User: The target is a Fis family transcriptional regulator from Paraburkholderia caballeronis.

Target sequence: MSRKTRERRPGPARPPRTQGKSLLLPMAQSLAMQVSIDNHLTLEVLRRGAAESFHLASLRQATYFAMLLNAAGYGDARPGLFRETDDAITRCHASSEQTGIWRIDDDAFDLLCEVLTLHDRQLATVPMYGLMDATRKLQKAAQK

Starting minibinder: FRIIFLHLENEDFSDFPDIERKAKEILKKARKIMKEIAETKDKKLKKKKFNTFLDILGEALDLLDEYMEESKRAN

Modelled complex:
């Protein structure tokens, strides 16, 4: 005997809205905040010269990710932003390798602030499958 | 790259047990390889481990594609 079944007709279809379809929505706001906080903390650690090489590599990856999302139509980056930022990261990488102190200068800091501000907007608005597409492009570029 | 693993870790796959199991295995592999990369100082070995990480990322992306397809069929 079923306990009480019954049965009532199912309410609005919640499971379909939360399954698979979450990839049609932006990432959860709490996760986007976590990514944003981590990126901005990484930037501050580099500004203070308390970083390691992986901190700068992380921001280069975020810059390329933001660039790919912008090229896909997510964002309003000014011309040259990503090239200038990548050039600045390359300069700071070379300098940091010479000194052993992982740090960025004021120009690189300002450029990365622009990129991360744009990226925060992207994380708030880009559907998850758009993030997946950009990630796959980054993956392929890294594998060459 | 972390965004994909954050989503995989926090998405509710309970209605798709096979996908849920695969997601847990992928996350375990990702955590292991990221730790190995952080502990590796040799540049050549670190690059090899990073390529393994990229393969695991591909598995995560493929699983999310599978999840989307299975969700369409369920609807």

All structures and binding effects here are predictions, as none of these binders has been made or tested. What does L6I+N75Y do to the binder?

Model: Binder L6 grazes target L31, Q34 and V35, and binder N75 grazes target K21. The pair is predicted to impair binding, so the starting design remains the reference. I6 rests on target L31 and Y75 finds no steady partner, which leaves the decline unexplained.

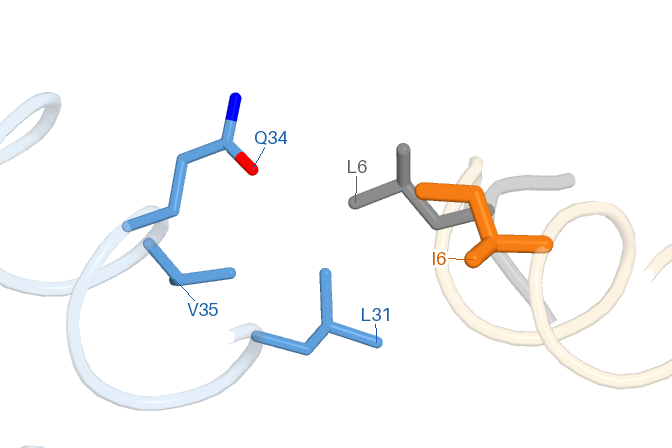
L6I near target L31, Q34 and V35, with the old side chain gray, the new one orange and target residues blue. The close-ups each come from a single predicted structure, whose polar contacts are dashed; the text goes by what most predictions agree on, which may be fewer bonds.

User: What about I4R+D65E?

Model: I4 lies against target M132 and T135, and D65 forms a salt bridge with target R136. This candidate is far less likely to bind, by the model, and cannot be placed reliably. Putting a charge into a largely nonpolar contact is a plausible cause, though neither mutation is isolated.

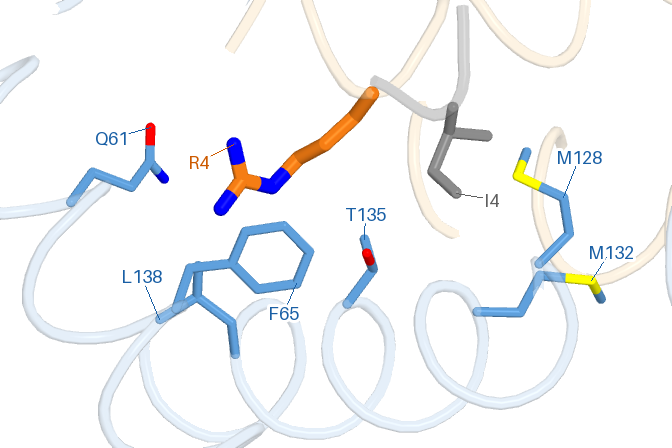
I4R with target Q61, F65, M128, M132, T135 and L138.

User: And N51Q+D65Y?

Model: N51 has no steady partner, while D65 pairs with target R136. The result is a better predicted binder and becomes the reference. Q51 brushes target A142 and Q143, and Y65 lies on target M132 and hydrogen-bonds to D133. Binder D55 also gains a hydrogen bond to target Q143. A ring covering methionine may be worth more than the salt bridge.

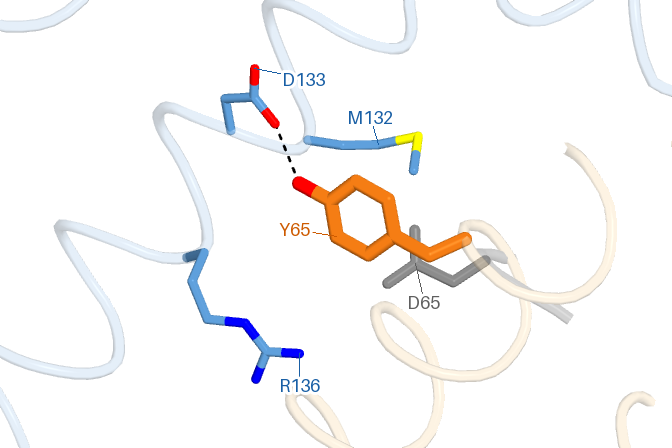
D65Y with target M132, D133 and R136.

User: How does R2K+S71T fare?

Model: R2 touches target V35 and pairs with D38, and S71 hydrogen-bonds to the backbone of target G20. Predicted binding is about the same, and the reference stays. K2 keeps the salt bridge and T71 the hydrogen bond, probably because charge and hydroxyl are preserved.

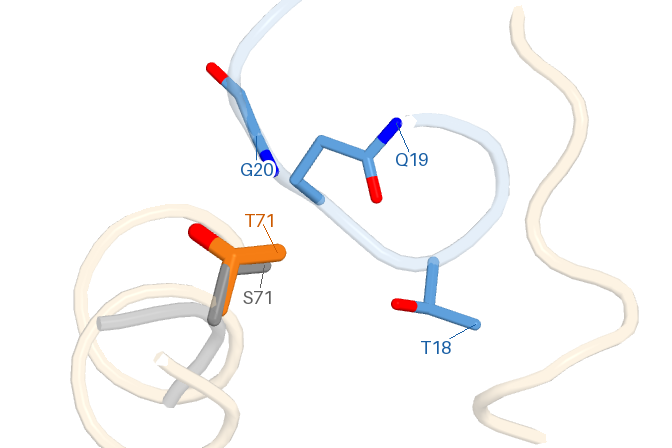
S71T with target T18, Q19 and G20.

User: What about L54M+G58S?

Model: L54 sits against target Q139, A142 and Q143, while G58 skims target R136 and Q139. These mutations are predicted to impair binding. S58 hydrogen-bonds to target Q139, but M54 keeps only Q139 and binder D55 loses its hydrogen bond. Reduced coverage of this target helix may be the cost.

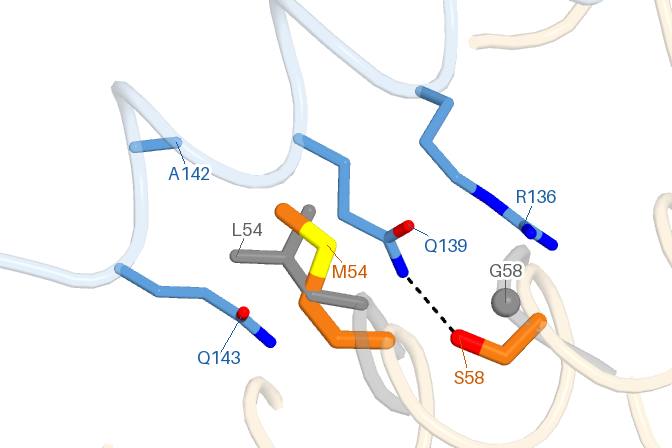
L54M+G58S with target R136, Q139, A142 and Q143.

User: And S14R+D55S?

Model: Loop residue S14 grazes target Q19, and D55 hydrogen-bonds to target Q143. The candidate is about as likely to bind, by the model, and is not kept. R14 only brushes target E7 and Q19, and S55 target Q143, suggesting the hydrogen bond is dispensable.

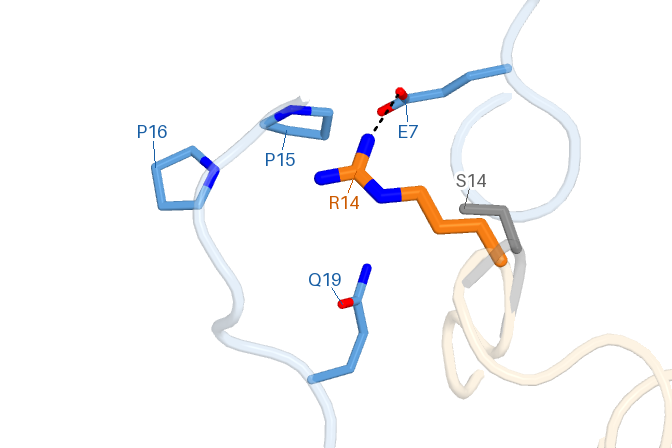
S14R with target E7, P15, P16 and Q19.

User: What does D62L+M68L do?

Model: In the binder's third helix, D62 forms a salt bridge with target R136, and M68 touches target L23 and Y129. This is a far poorer predicted binder. L62 has no steady partner, and L68 keeps only target L23. Leaving target R136 without its countercharge may explain much of the loss.

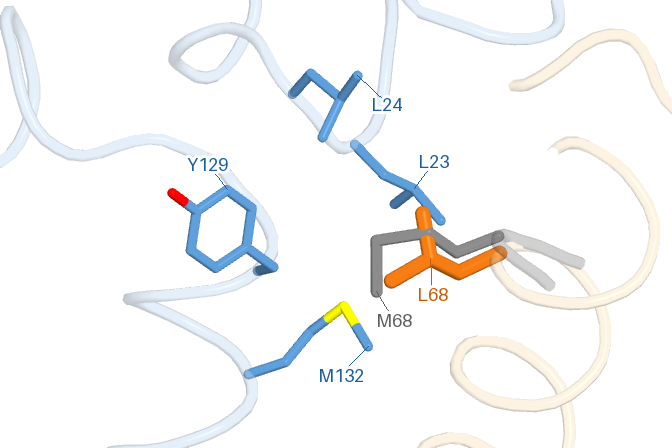
M68L with target L23, L24, Y129 and M132.

User: How about H7F+S14G?

Model: H7, in the first helix, rests on target L23 and M128, and S14 grazes target Q19. The pair is predicted to improve binding and is carried forward. F7 keeps both partners and adds target S22, while G14 remains peripheral. Phenylalanine plausibly suits these nonpolar neighbors better than histidine, though glycine could also help the loop.

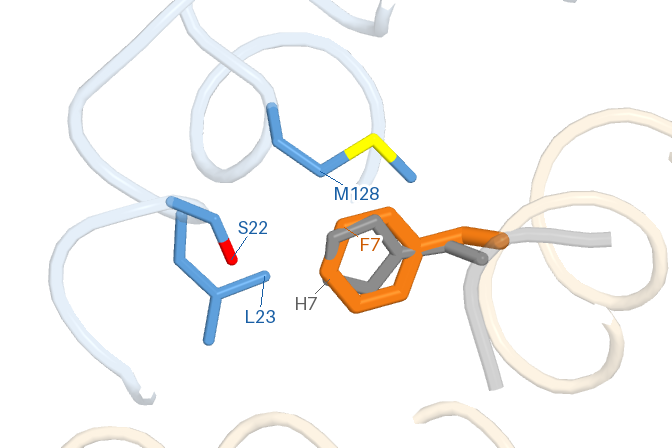
H7F with target S22, L23 and M128.

User: And F16L+L54A?

Model: F16 leans on target Q19, and L54 on target Q139, A142 and Q143. By the model, this candidate is less likely to bind. L16 hardly reaches target Q19, and A54 retains just the backbone hydrogen bond to target Q139. Both smaller side chains appear to surrender useful packing.

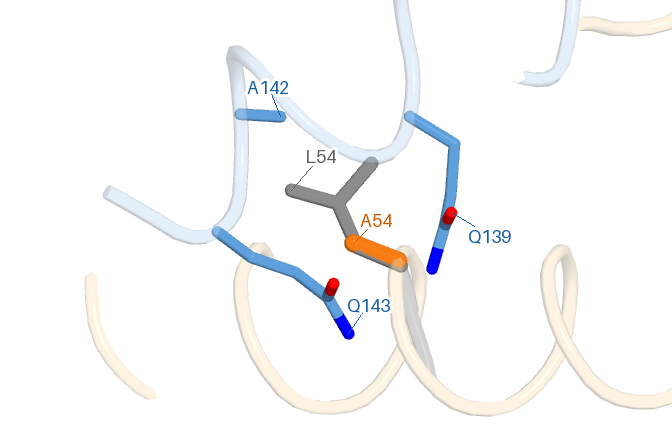
L54A with target Q139, A142 and Q143.

User: What about L6T+D62Y?

Model: L6 skims target L31, Q34 and V35, and D62 pairs with target R136. These mutations are predicted to impair binding greatly. T6 meets target L31, but Y62 has no lasting contact. A second large decline on replacing D62 points to its salt bridge, although both candidates carry another mutation.

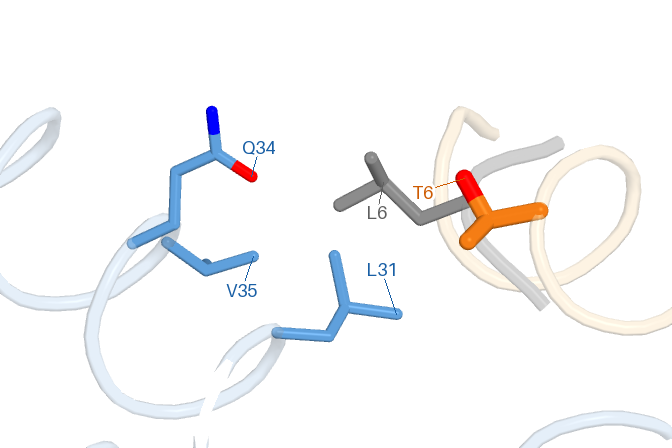
L6T with target L31, Q34 and V35.

User: And L6Y+F7M?

Model: L6 lies loosely by target L31, Q34 and V35, while F7 covers target S22, L23 and M128. The result is a much poorer predicted binder. Y6 rests on target L31, and M7 on target M128, L131 and M132. Binder F1 and I3 lose some packing, so the first helix may sit less well.

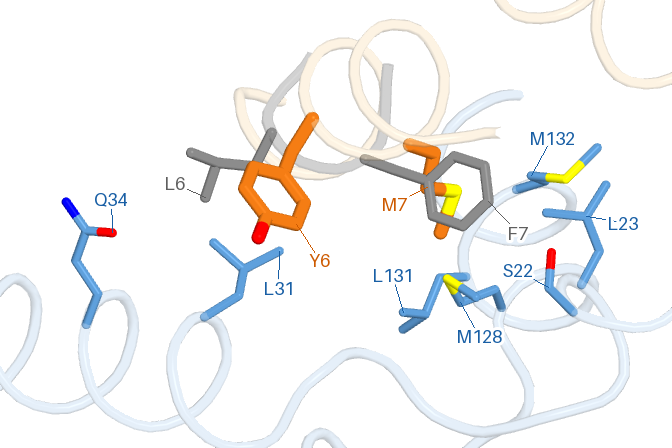
L6Y+F7M with target S22, L23, L31, Q34, M128, L131 and M132.

User: How does D15E+M68E fare?

Model: In the reference, D15 forms a salt bridge with target R17, and M68 touches target L23 and Y129. Binding is less likely, by the model. E15 loses the bridge and merely brushes target Q19, while E68 keeps only target L23. A carboxylate is probably a poor neighbor for that leucine.

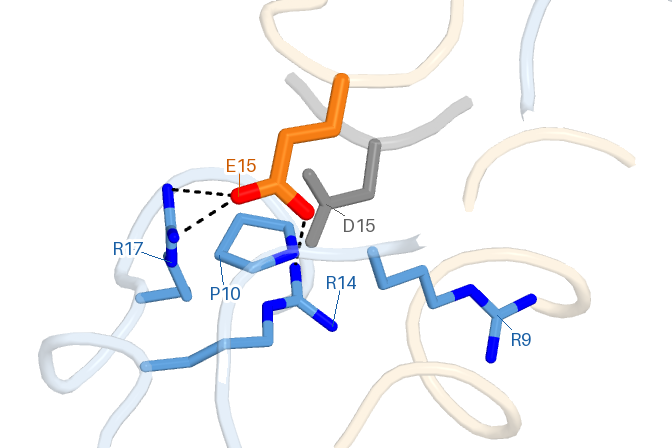
D15E with target R9, P10, R14 and R17.

User: What about F7Y+Q51M?

Model: F7 covers target S22, L23 and M128, and Q51 hydrogen-bonds to the backbone of target A142. Predicted binding is essentially unchanged, so the reference stands. Y7 hydrogen-bonds to target S22 and keeps L23 and M128, while M51 grazes target A142 and Q143. Either ring seems acceptable at position 7.

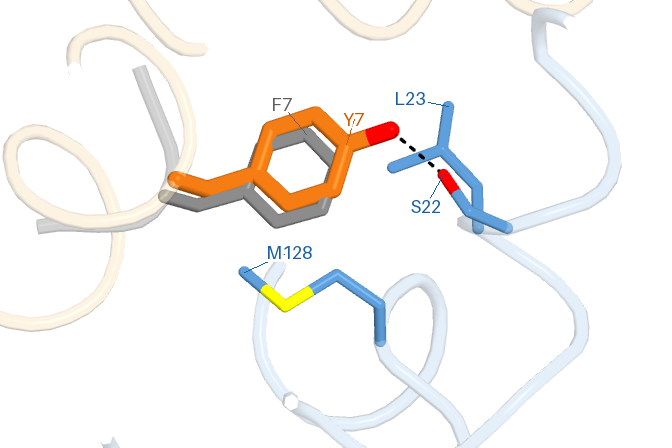
F7Y with target S22, L23 and M128.

User: And F1I+I3Y?

Model: F1 nestles among target Q61, T135, L138 and Q139, its backbone hydrogen-bonding to Q61. I3 touches target M27, F65 and M128. The pair is predicted to impair binding. Y3 meets target M27, F65 and L131 and hydrogen-bonds to T135, but I1 retains only packing against target Q61. The loss at position 1 may outweigh any gain.

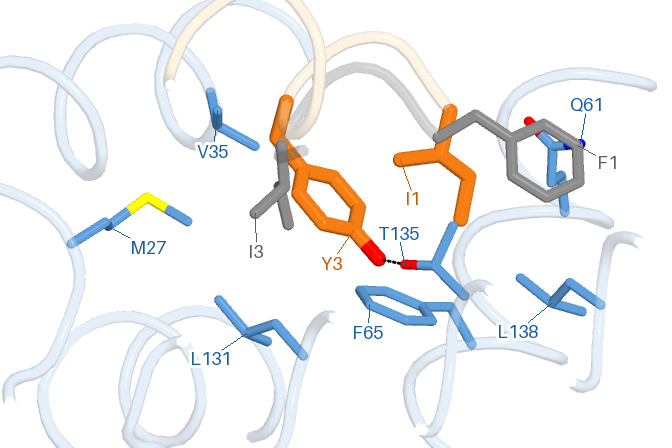
F1I+I3Y with target M27, V35, Q61, F65, L131, T135 and L138.

User: What does L54I+D55E do?

Model: L54 touches target Q139, A142 and Q143, and D55 hydrogen-bonds to that same Q143. This is a comparable predicted binder and is not kept. I54 still covers target Q139 and A142, while E55 has no steady partner. A branched nonpolar side chain seems sufficient at position 54.

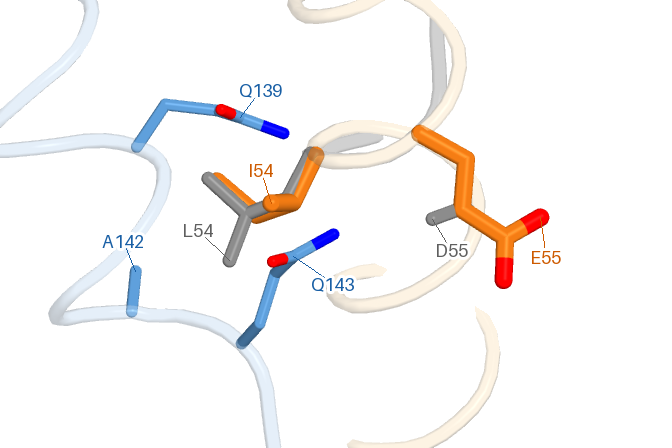
L54I+D55E with target Q139, A142 and Q143.

User: How about I3W+S71L?

Model: I3 lies against target M27, F65 and M128, and S71 against target G20. This candidate is more likely to bind, by the model, and becomes the reference. W3 keeps those partners, adds target L131 and M132, and hydrogen-bonds to T135. L71 meets target T18. The binder shifts, its I4 leaving target M132 and T135 and its E11 pairing with target K21. The large indole probably fills the nonpolar patch better while offering a hydrogen bond donor.

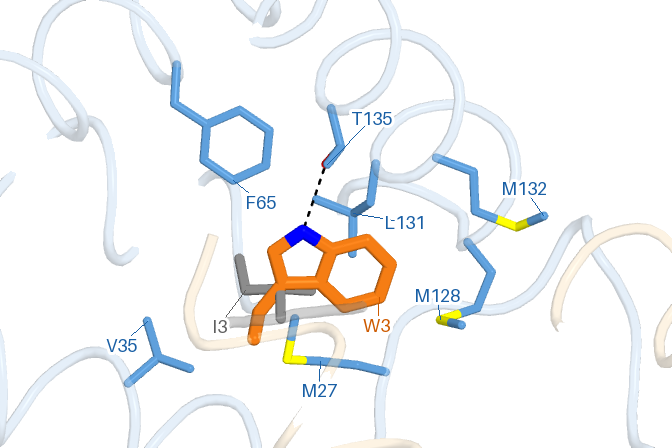
I3W with target M27, V35, F65, M128, L131, M132 and T135.

User: And W3Y+L61D?

Model: W3 occupies the patch just described, and L61 sits on target M132, T135 and R136. These mutations are predicted to impair binding severely, and no reliable arrangement emerges. Burying an aspartate is a likely cause, although the smaller ring may contribute.

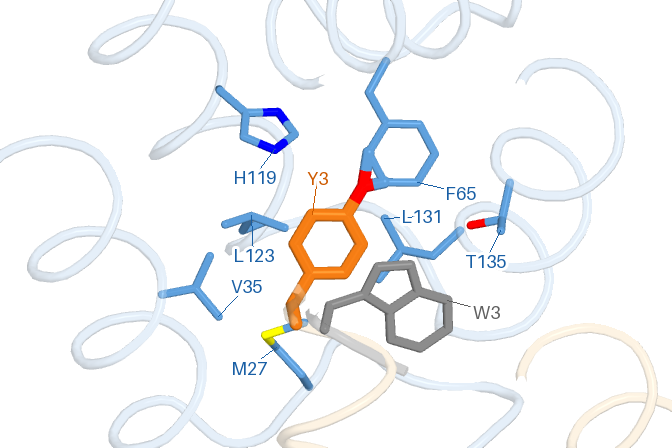
W3Y with target M27, V35, F65, H119, L123, L131 and T135.

User: What about F1A+L54D?

Model: F1 contacts target Q61, T135, L138 and Q139, and L54 contacts target Q139, A142 and Q143. The candidate is a poorer predicted binder. A1 has no steady partner, D54 only skims target Q139 and A142, and binder R2 loses its bridge to target D38. Removing both nonpolar side chains probably loosens this end of the interface.

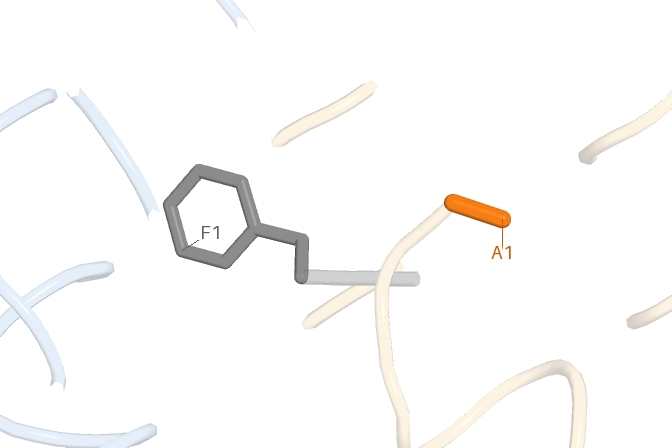
F1A, with the old binder laid onto the new pose and no target residue close enough to draw.

User: And Y65F+L71S?

Model: Y65 rests on target M132, and L71 on target T18. Predicted binding holds about level, and the reference stays. Binder F65 keeps target M132, and S71 returns to target G20. The tyrosine hydroxyl and the leucine both seem dispensable, which suggests that W3 drives the earlier gain.

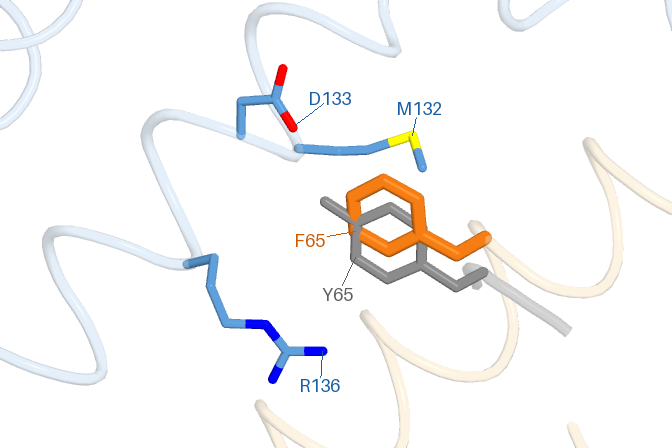
Y65F with target M132, D133 and R136.

User: Which design comes out best, and what does this target want?

Model: The best carries I3W+H7F+S14G+N51Q+D65Y+S71L. It is a far better predicted binder than the start, with a confidently modelled interface.

Final sequence: FRWIFLFLENEDFGDFPDIERKAKEILKKARKIMKEIAETKDKKLKKKKFQTFLDILGEALDLLYEYMEELKRAN

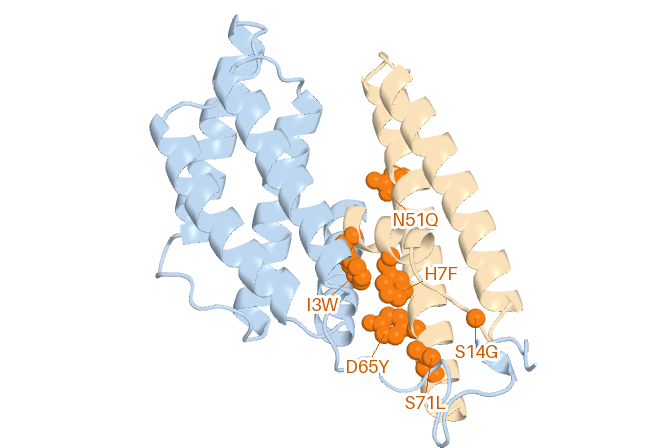
The final complex, with the target pale blue, the binder pale orange and side chains that differ from the start as orange spheres.

The predictions favor aromatic residues at the binder's N-terminal end: phenylalanine at position 1 against target Q61 and L138, tryptophan at 3 among target M27, F65, M128, L131 and M132, and phenylalanine or tyrosine at 7 against target M128. Arginine or lysine at 2 can pair with target D38.

On the third helix, they favor leucine or isoleucine at 54 near target A142, leucine at 61 and an aromatic ring at 65 over target M132, and aspartate at 62 opposite target R136. Methionine at 68, beside target L23, is worth keeping, while binder positions 14, 51, 55 and 71 appear tolerant.

Because the mutations come in pairs, these preferences are inferences. The predictions argue against shrinking binder position 1 or 54, giving up the ring at 7 or the acid at 62, and placing charges at the nonpolar positions 4, 54, 61 and 68.